# Reading a nanobody interface on a Xuquatrovirus phosphatase

The target is a Xuquatrovirus phosphatase, or possibly one domain of it: MIYICDLDGTLYDNRHRAHLMPTGDNRNSTEAWAQFNGACRGDKPIPNMLAIIKQLLASGEDVRFLTGRGKSAYLPTMDRLHNDLELSRTLIKLQMRPMDDHRSAEEFKADALLRLLKTYGTEKFTCFEDDPKVCAAFEALSDRVIVVQVDSLCAAVLDGESNK

The starting binder is a nanobody of 120 residues: QVQLQESGGGSVQAGGSLRLSCVASGSILSIIDMDWYRQAPGKQRELVAGISSRGTTEYGDFVKGRFTISRDNAKNTVYLQMDSLKPEDTAVYYCAALATLPTGEILHYWGHGTQVTVSS

Predicted complex (target, then binder):
Amino acid sequence: MIYICDLDGTLYDNRHRAHLMPTGDNRNSTEAWAQFNGACRGDKPIPNMLAIIKQLLASGEDVRFLTGRGKSAYLPTMDRLHNDLELSRTLIKLQMRPMDDHRSAEEFKADALLRLLKTYGTEKFTCFEDDPKVCAAFEALSDRVIVVQVDSLCAAVLDGESNK
Amino acid sequence: QVQLQESGGGSVQAGGSLRLSCVASGSILSIIDMDWYRQAPGKQRELVAGISSRGTTEYGDFVKGRFTISRDNAKNTVYLQMDSLKPEDTAVYYCAALATLPTGEILHYWGHGTQVTVSS
């Protein structure tokens, strides 16, 4: 079993930087997202997801992080994962968006998971993801993929924080 | 396993030039992005320059045209030409690479760093 963990909306609450989100025609450009993604150092870990991931890691499970964040967010992302997971940087398996990859989040992430499915021909995958489009794209790839759609940021976490 | 080895660091007078090199080796299917970062004492590590496999480049704001990144894809090597060096450029310079492994994984790797010292 390999666990694939998303960052934004799954492990980290990014609402403090929502005002930096690109609008209009540039929403699928990696460069347009650079300011939004670069501010990730201020993100708050989502406590329930952080606890789950730390428990999986402590049990020796293969946990990997897959994010649509680009290069401007690499250093702050690694700093947060290192500190919040209490895990050496050399043990963190983080896949981020390359400079020239301007595909939608669901296209980029589905391609990344498809490569792993081909390489690990009998392995099963459990994916933690909040974005419904990414979840649907993952479910379409293989019956070896189990998607756990996380309510933490989109619906359940926002409702908990919004409901006073 | 992927290893990054920097070279070309050293001491130079202000206004001088240095050329850094970094070679990626090991079990690599392909190298996607290659980058230079730097860390001065008491500061956070910061992006100096990055280059994609297609030659797309980016630079930190402090570079202001003084540095040029390039790569030789056949040699899995990235270069940083540093001209008009200032004492503020004194730092350990780190190579980083985003690499595709034979397993299909795409992971970041870091070199051990090379010291650059610019005296006034």

Numbering runs sequentially along each chain rather than following an antibody scheme. Every structure and binding outcome here is computed, not measured.

The nanobody's CDR1 and CDR2 loops initially meet target K71 and the loop bearing P98, M99 and D100. CDR3 reaches target strand residues R64, Q95 and M96 and helical T119 and Y120, while the framework rests against helical Y74 and L75. Each mutant is made from the best design so far, and only improvements are carried forward.

## 1. Positions 54, 58 and 107

The substitutions are R to Y at position 54, E to S at 58 and L to I at 107. In CDR2, R54 lies against target D100, and E58 against target K71 and M99; L107 in CDR3 has no consistent partner.

Predicted affinity falls sharply. No reliable complex emerges, so there are no new contacts to explain why.

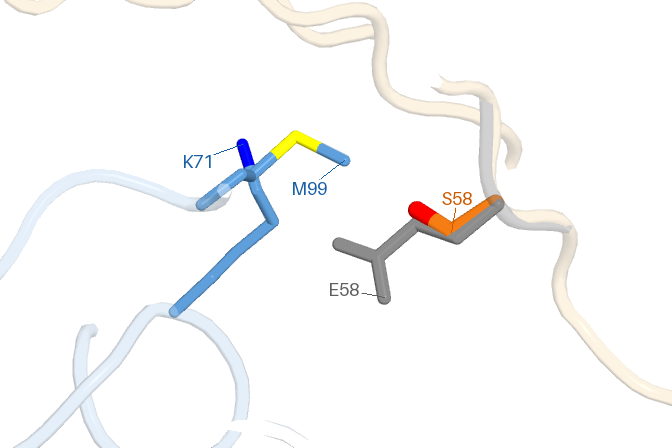
E to S at 58, overlaid on the earlier pose near target K71 and M99, with the old side chain gray, the new orange and target residues blue. In every panel, a dashed line is a polar contact in that particular model; only those that persist from model to model count as bonds in the text.

## 2. Positions 54, 58 and 105

This mutant has R to L at position 54, E to D at 58 and E to I at 105. Besides the CDR2 contacts just described, this alters CDR3's E105, which salt-bridges target R64 and hydrogen-bonds target Y120.

Computationally, it compares unfavorably with the starting design. The nanobody docks differently: L54 meets target R103, D58 pairs with target R115 and K118, and I105 has no regular partner. New salt bridges need not mean a better interface.

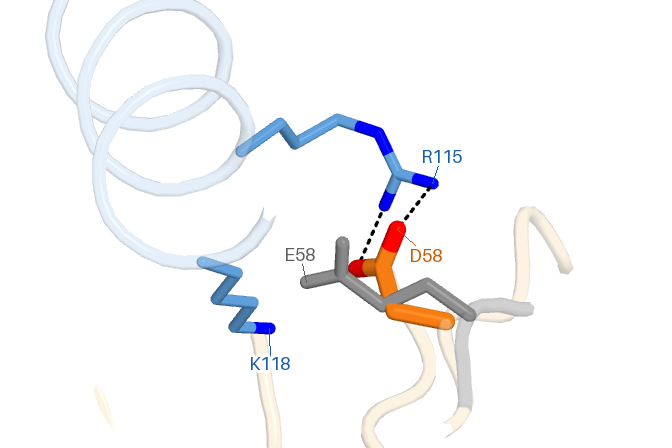
E to D at 58 near target R115 and K118, with the old binder overlaid on the new pose.

## 3. Positions 98 and 103

CDR3 receives L to P at position 98 and T to D at 103. Binder L98 rests on target P98, and T103's backbone hydrogen-bonds target T119.

The prediction is a better binder, which becomes the best design so far. D103 forms a salt bridge with target R64 and a hydrogen bond with target Y120, while the new proline only grazes target K71. Proline also restricts backbone motion, and either substitution could be responsible.

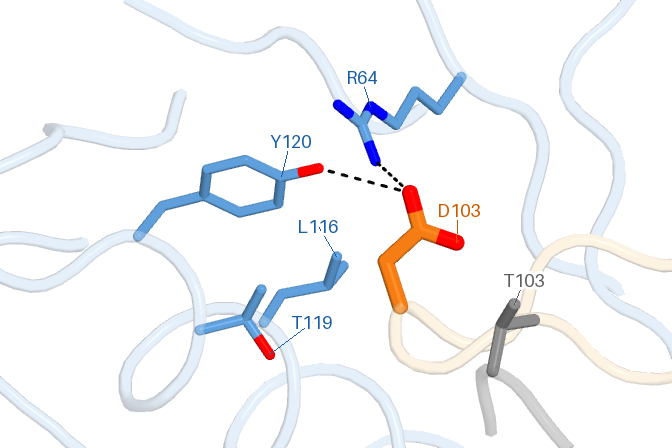
T to D at 103 near target R64, L116, T119 and Y120, with the old binder overlaid on the new pose.

## 4. Positions 32, 58 and 98

Next come I to Y at position 32, E to V at 58 and P to Q at 98. I32 now lacks a regular partner, E58 brushes target A34, K71, S72 and M99, and binder P98 grazes target K71.

Modelled binding is enhanced, and all three are carried forward. V58 settles against target M99 and Q98 hydrogen-bonds target K71, while Y32 finds no lasting contact. Nonpolar packing and the new bond are both plausible contributors.

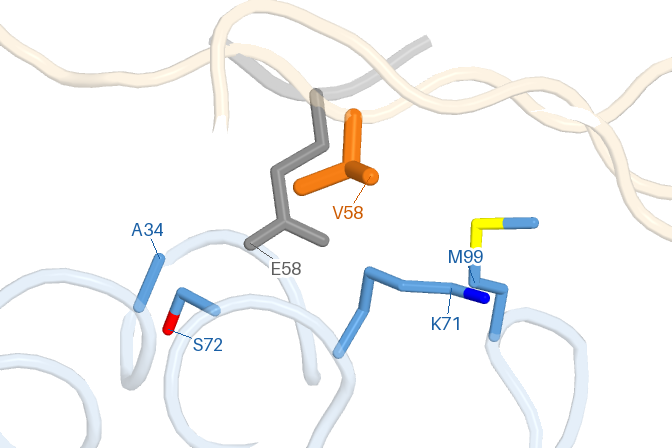
E to V at 58 near target A34, K71, S72 and M99.

## 5. Positions 56 and 98

The substitutions are T to W at position 56 and Q to E at 98. T56 hydrogen-bonds target D100, and Q98 does the same with target K71.

Expected affinity decreases. E98 gains a salt bridge to target K71, but W56 merely leans on target D100, and binder S52 also loses its bond to that aspartate. Losing two hydrogen-bond donors may outweigh the added charge pair.

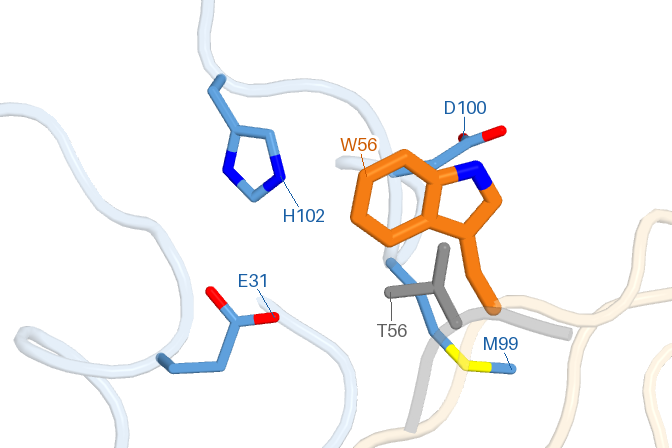
T to W at 56 near target E31, M99, D100 and H102.

## 6. Positions 33 and 56

Here the binder takes D to Q at position 33 and T to F at 56. D33, in CDR1, lies against target M99, and T56 bonds to target D100.

Computed binding is far poorer than that of the best design so far, with no credible pose. Phenylalanine lacks threonine's hydroxyl and glutamine lacks aspartate's charge; either loss might matter.

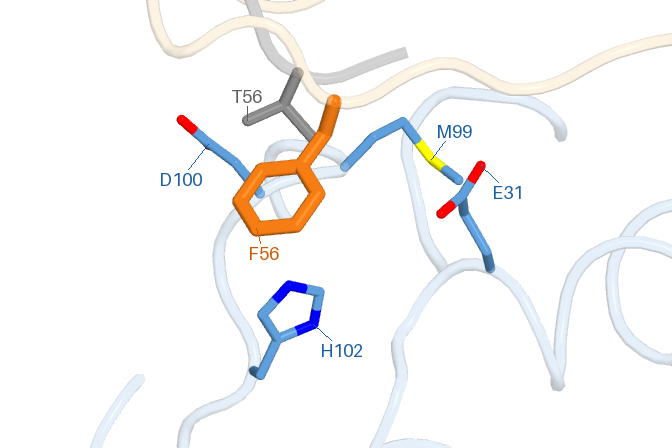
T to F at 56 near target E31, M99, D100 and H102.

## 7. Positions 33, 52 and 104

This mutant combines D to I at position 33, S to E at 52 and G to A at 104. D33 and S52 touch target M99, S52 also hydrogen-bonds target D100, and G104 skims target L94, Q95 and R115.

It is probably a much worse binder, and the model cannot place it reliably. Glutamate beside target D100 could be repelled, though the other substitutions remain suspects.

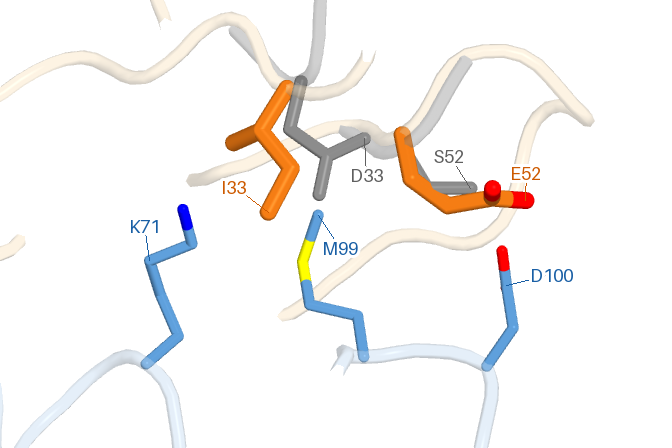
S to E at 52 and D to I at 33, overlaid on the earlier pose near target K71, M99 and D100.

## 8. Position 50

The only substitution is G to Y at position 50 in CDR2, where glycine makes glancing contact with target M99.

Predicted binding strengthens, making this the best design so far. Y50 lies against target K71, S72 and M99, and the lysine's salt bridge shifts from binder D35 to D33. The ring probably fills space that glycine leaves empty, covering the nonpolar parts of lysine and methionine.

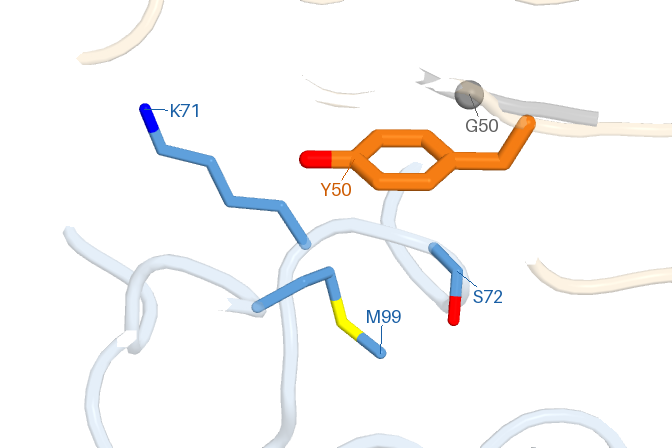
G to Y at 50 near target K71, S72 and M99.

## 9. Positions 33 and 58

The substitutions are D to R at position 33 and V to A at 58. D33 pairs with target K71, and V58 now sits against target E31, A34 and S72.

Computed affinity drops steeply, and no dependable pose remains. Arginine would face a like charge and alanine would cover less surface, but their effects cannot be separated.

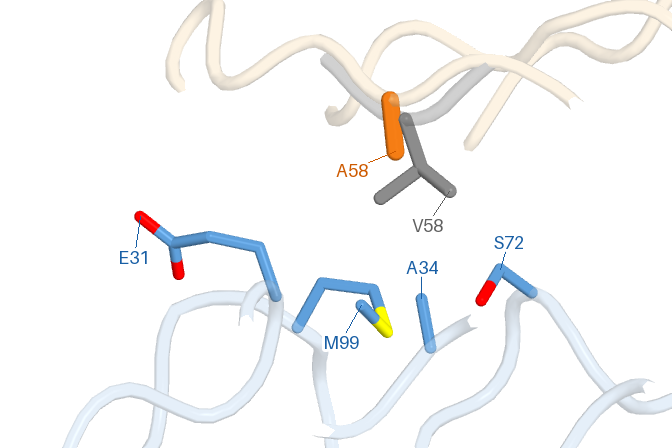
V to A at 58, overlaid on the earlier pose near target E31, A34, S72 and M99.

## 10. Position 58

This mutant carries V to I at position 58, where valine contacts target E31, A34 and S72.

Computationally, it binds comparably to the best design so far, so valine stays. I58 keeps those partners and adds target M99. The extra carbon seems to fit without bringing a benefit.

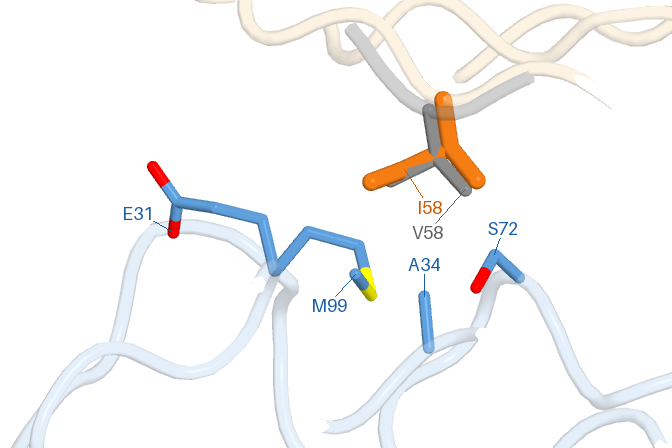
V to I at 58 near target E31, A34, S72 and M99.

## 11. Position 58

Now V to L at position 58 replaces the same valine against target E31, A34 and S72.

The prediction is a weaker binder. L58 loses target S72, as does binder Y50, and Q98 loses its hydrogen bond to target K71's backbone, although R54 gains a salt bridge to target D100. Valine and isoleucine branch nearer the backbone than leucine does, so shape may matter more than size.

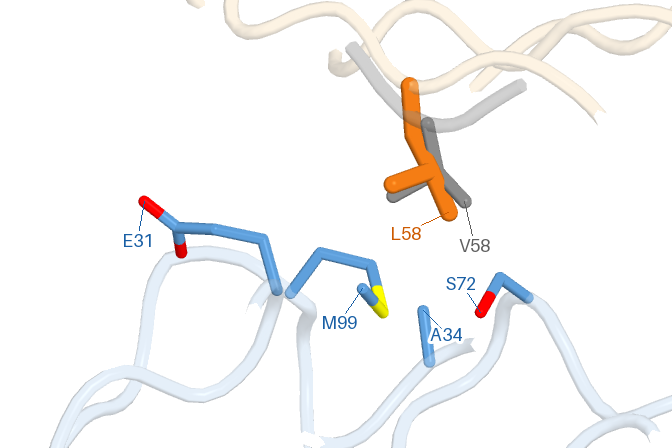
V to L at 58 near target E31, A34, S72 and M99.

## 12. Positions 54, 58 and 104

The binder takes R to Y at position 54, V to N at 58 and G to S at 104. R54 touches target D100, V58 meets target E31, A34 and S72, and G104 brushes target L94 and Q95.

Modelled binding is severely impaired. Without a trustworthy complex, the cause stays unresolved.

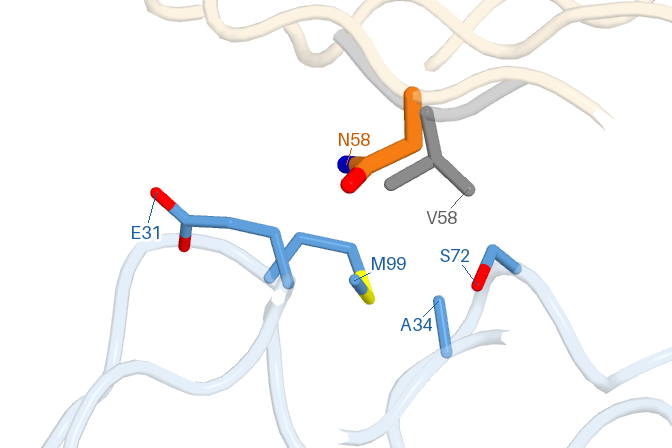
V to N at 58, overlaid on the earlier pose near target E31, A34, S72 and M99.

## 13. Positions 52, 58 and 104

The substitutions are S to R at position 52, V to A at 58 and G to R at 104. S52 bonds to target D100, V58 rests on target E31, A34 and S72, and G104 skims target L94 and Q95.

Expected affinity plunges, with no convincing placement. Two arginines replacing very small residues may crowd the interface, though alanine could also contribute.

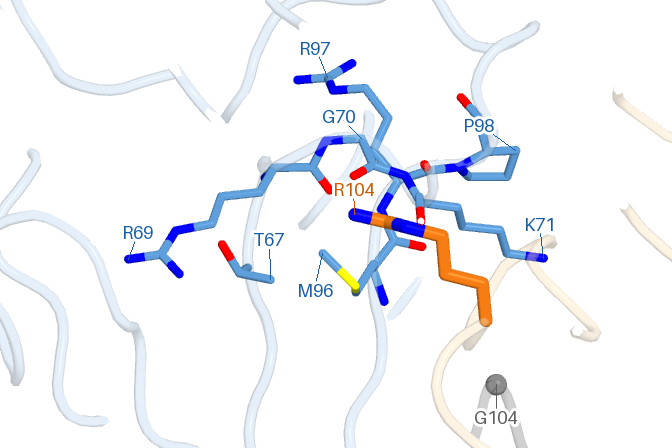
G to R at 104, overlaid on the earlier pose near target T67, R69, G70, K71, M96, R97 and P98.

## 14. Position 33

This mutant has only D to L at position 33, replacing the salt-bridge partner of target K71.

Its computed binding falls far below that of the best design so far, and no reliable pose forms. Leucine is roughly aspartate's shape but uncharged, suggesting that the negative charge matters. The earlier glutamine, isoleucine and arginine mutants fit that reading.

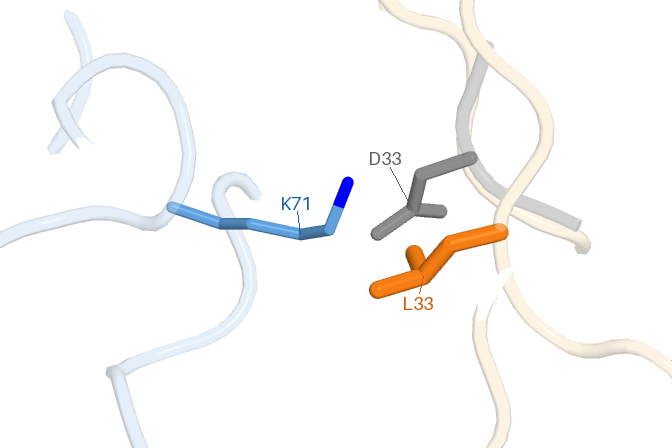
D to L at 33 near target K71.

## 15. Positions 52, 56 and 103

Here the substitutions are S to T at position 52, T to S at 56 and D to F at 103. S52 and T56 bond to target D100, while D103 engages target R64, Q95 and Y120.

This is predicted to be a much poorer binder. Both bonds to target D100 vanish although the hydroxyls remain, and F103 trades polar contacts for packing against target T119 and Y120. Hydroxyl placement may be critical, but no substitution is isolated.

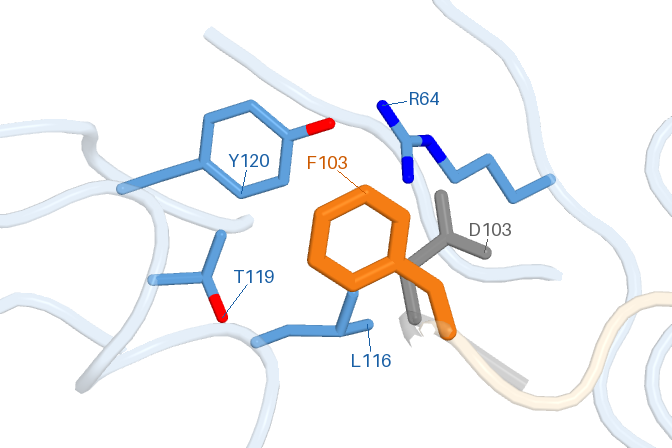
D to F at 103 near target R64, L116, T119 and Y120.

## 16. Positions 50 and 106

The binder receives Y to G at position 50 and I to V at 106. Y50 covers target K71, S72 and M99. In CDR3, I106 contacts target K71, Y74 and M96 and shares a backbone hydrogen bond with target L94.

Predicted binding suffers greatly. G50 only brushes target M99, V106 touches just target Q95, and target K71 pairs with binder D35 again. Undoing the tyrosine's gain probably explains part of this, and the shorter valine may add to it.

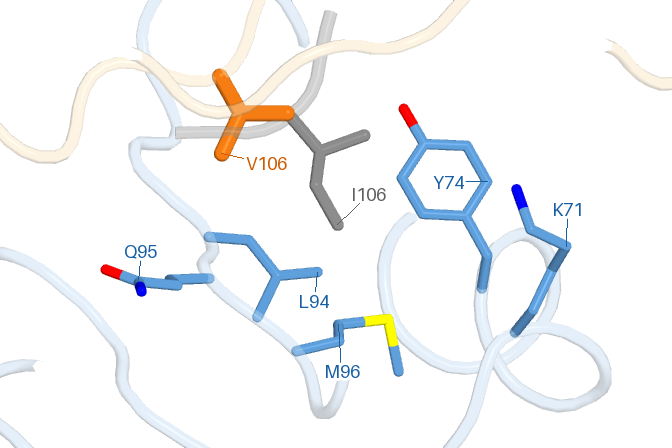
I to V at 106 near target K71, Y74, L94, Q95 and M96.

## 17. Positions 50 and 104

The substitutions are Y to V at position 50 and G to A at 104. Y50 spans target K71, S72 and M99, while G104 lightly touches target L94 and Q95.

Modelled affinity decreases markedly. V50 retains only target S72, A104 presses on target Q95, and binder D103 loses its polar bonds. Valine is probably too short to replace the ring, and alanine may displace CDR3.

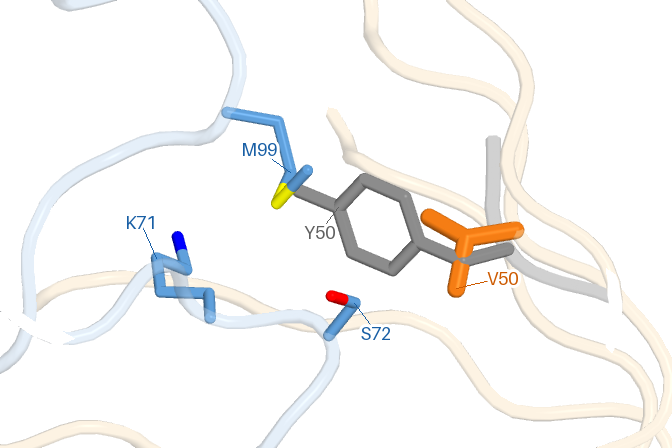
Y to V at 50 near target K71, S72 and M99.

## 18. Position 103

This mutant carries D to G at position 103. The aspartate salt-bridges target R64 and bonds to target Y120, while its backbone bonds to target Q95.

Computationally, binding is comparable to that of the best design so far, and aspartate stays. G103 keeps only the backbone bond. The side chain's contacts therefore seem dispensable, and losing them is unlikely by itself to explain mutants 15 and 17.

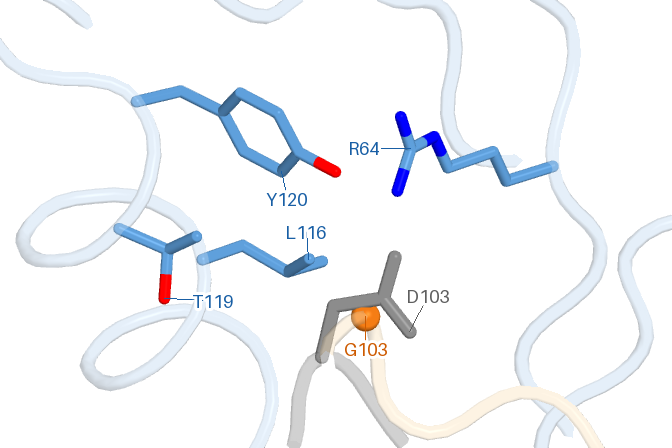
D to G at 103 near target R64, L116, T119 and Y120.

## What the predictions favor

The overall best is mutant 8, predicted to bind far better than the start, with a confidently modelled interface. Its substitutions are I to Y at position 32, G to Y at 50, E to V at 58, L to Q at 98 and T to D at 103.

Its sequence is: QVQLQESGGGSVQAGGSLRLSCVASGSILSIYDMDWYRQAPGKQRELVAYISSRGTTVYGDFVKGRFTISRDNAKNTVYLQMDSLKPEDTAVYYCAAQATLPDGEILHYWGHGTQVTVSS

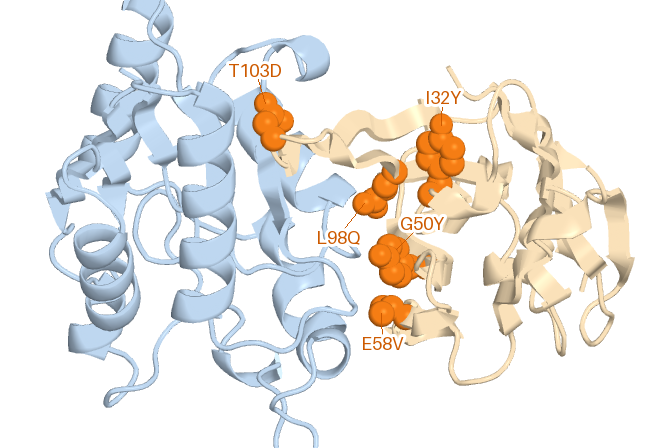
The final complex, with the target pale blue, the binder pale orange and side chains differing from the start as orange spheres.

The predictions favor surrounding target K71 with aspartate at binder position 33 and tyrosine at 50, whose ring also covers target S72 and M99. At binder position 58 they favor valine or isoleucine over leucine. Single substitutions support these three choices.

Evidence from combined substitutions is less certain. It favors keeping binder S52 and T56 bonded to target D100, Q98 bonded to target K71's backbone, a small G104, and I106 against target Y74 and M96. Binder position 103 accepts aspartate or glycine, both keeping the backbone bond to target Q95. The framework's packing on target L75 persists but is untested.

The modelled outcomes argue against removing the charge at binder position 33, shrinking 50, or adding bulk at 52, 56 or 104. They favor a close fit around target K71, M99 and D100 over simply collecting salt bridges.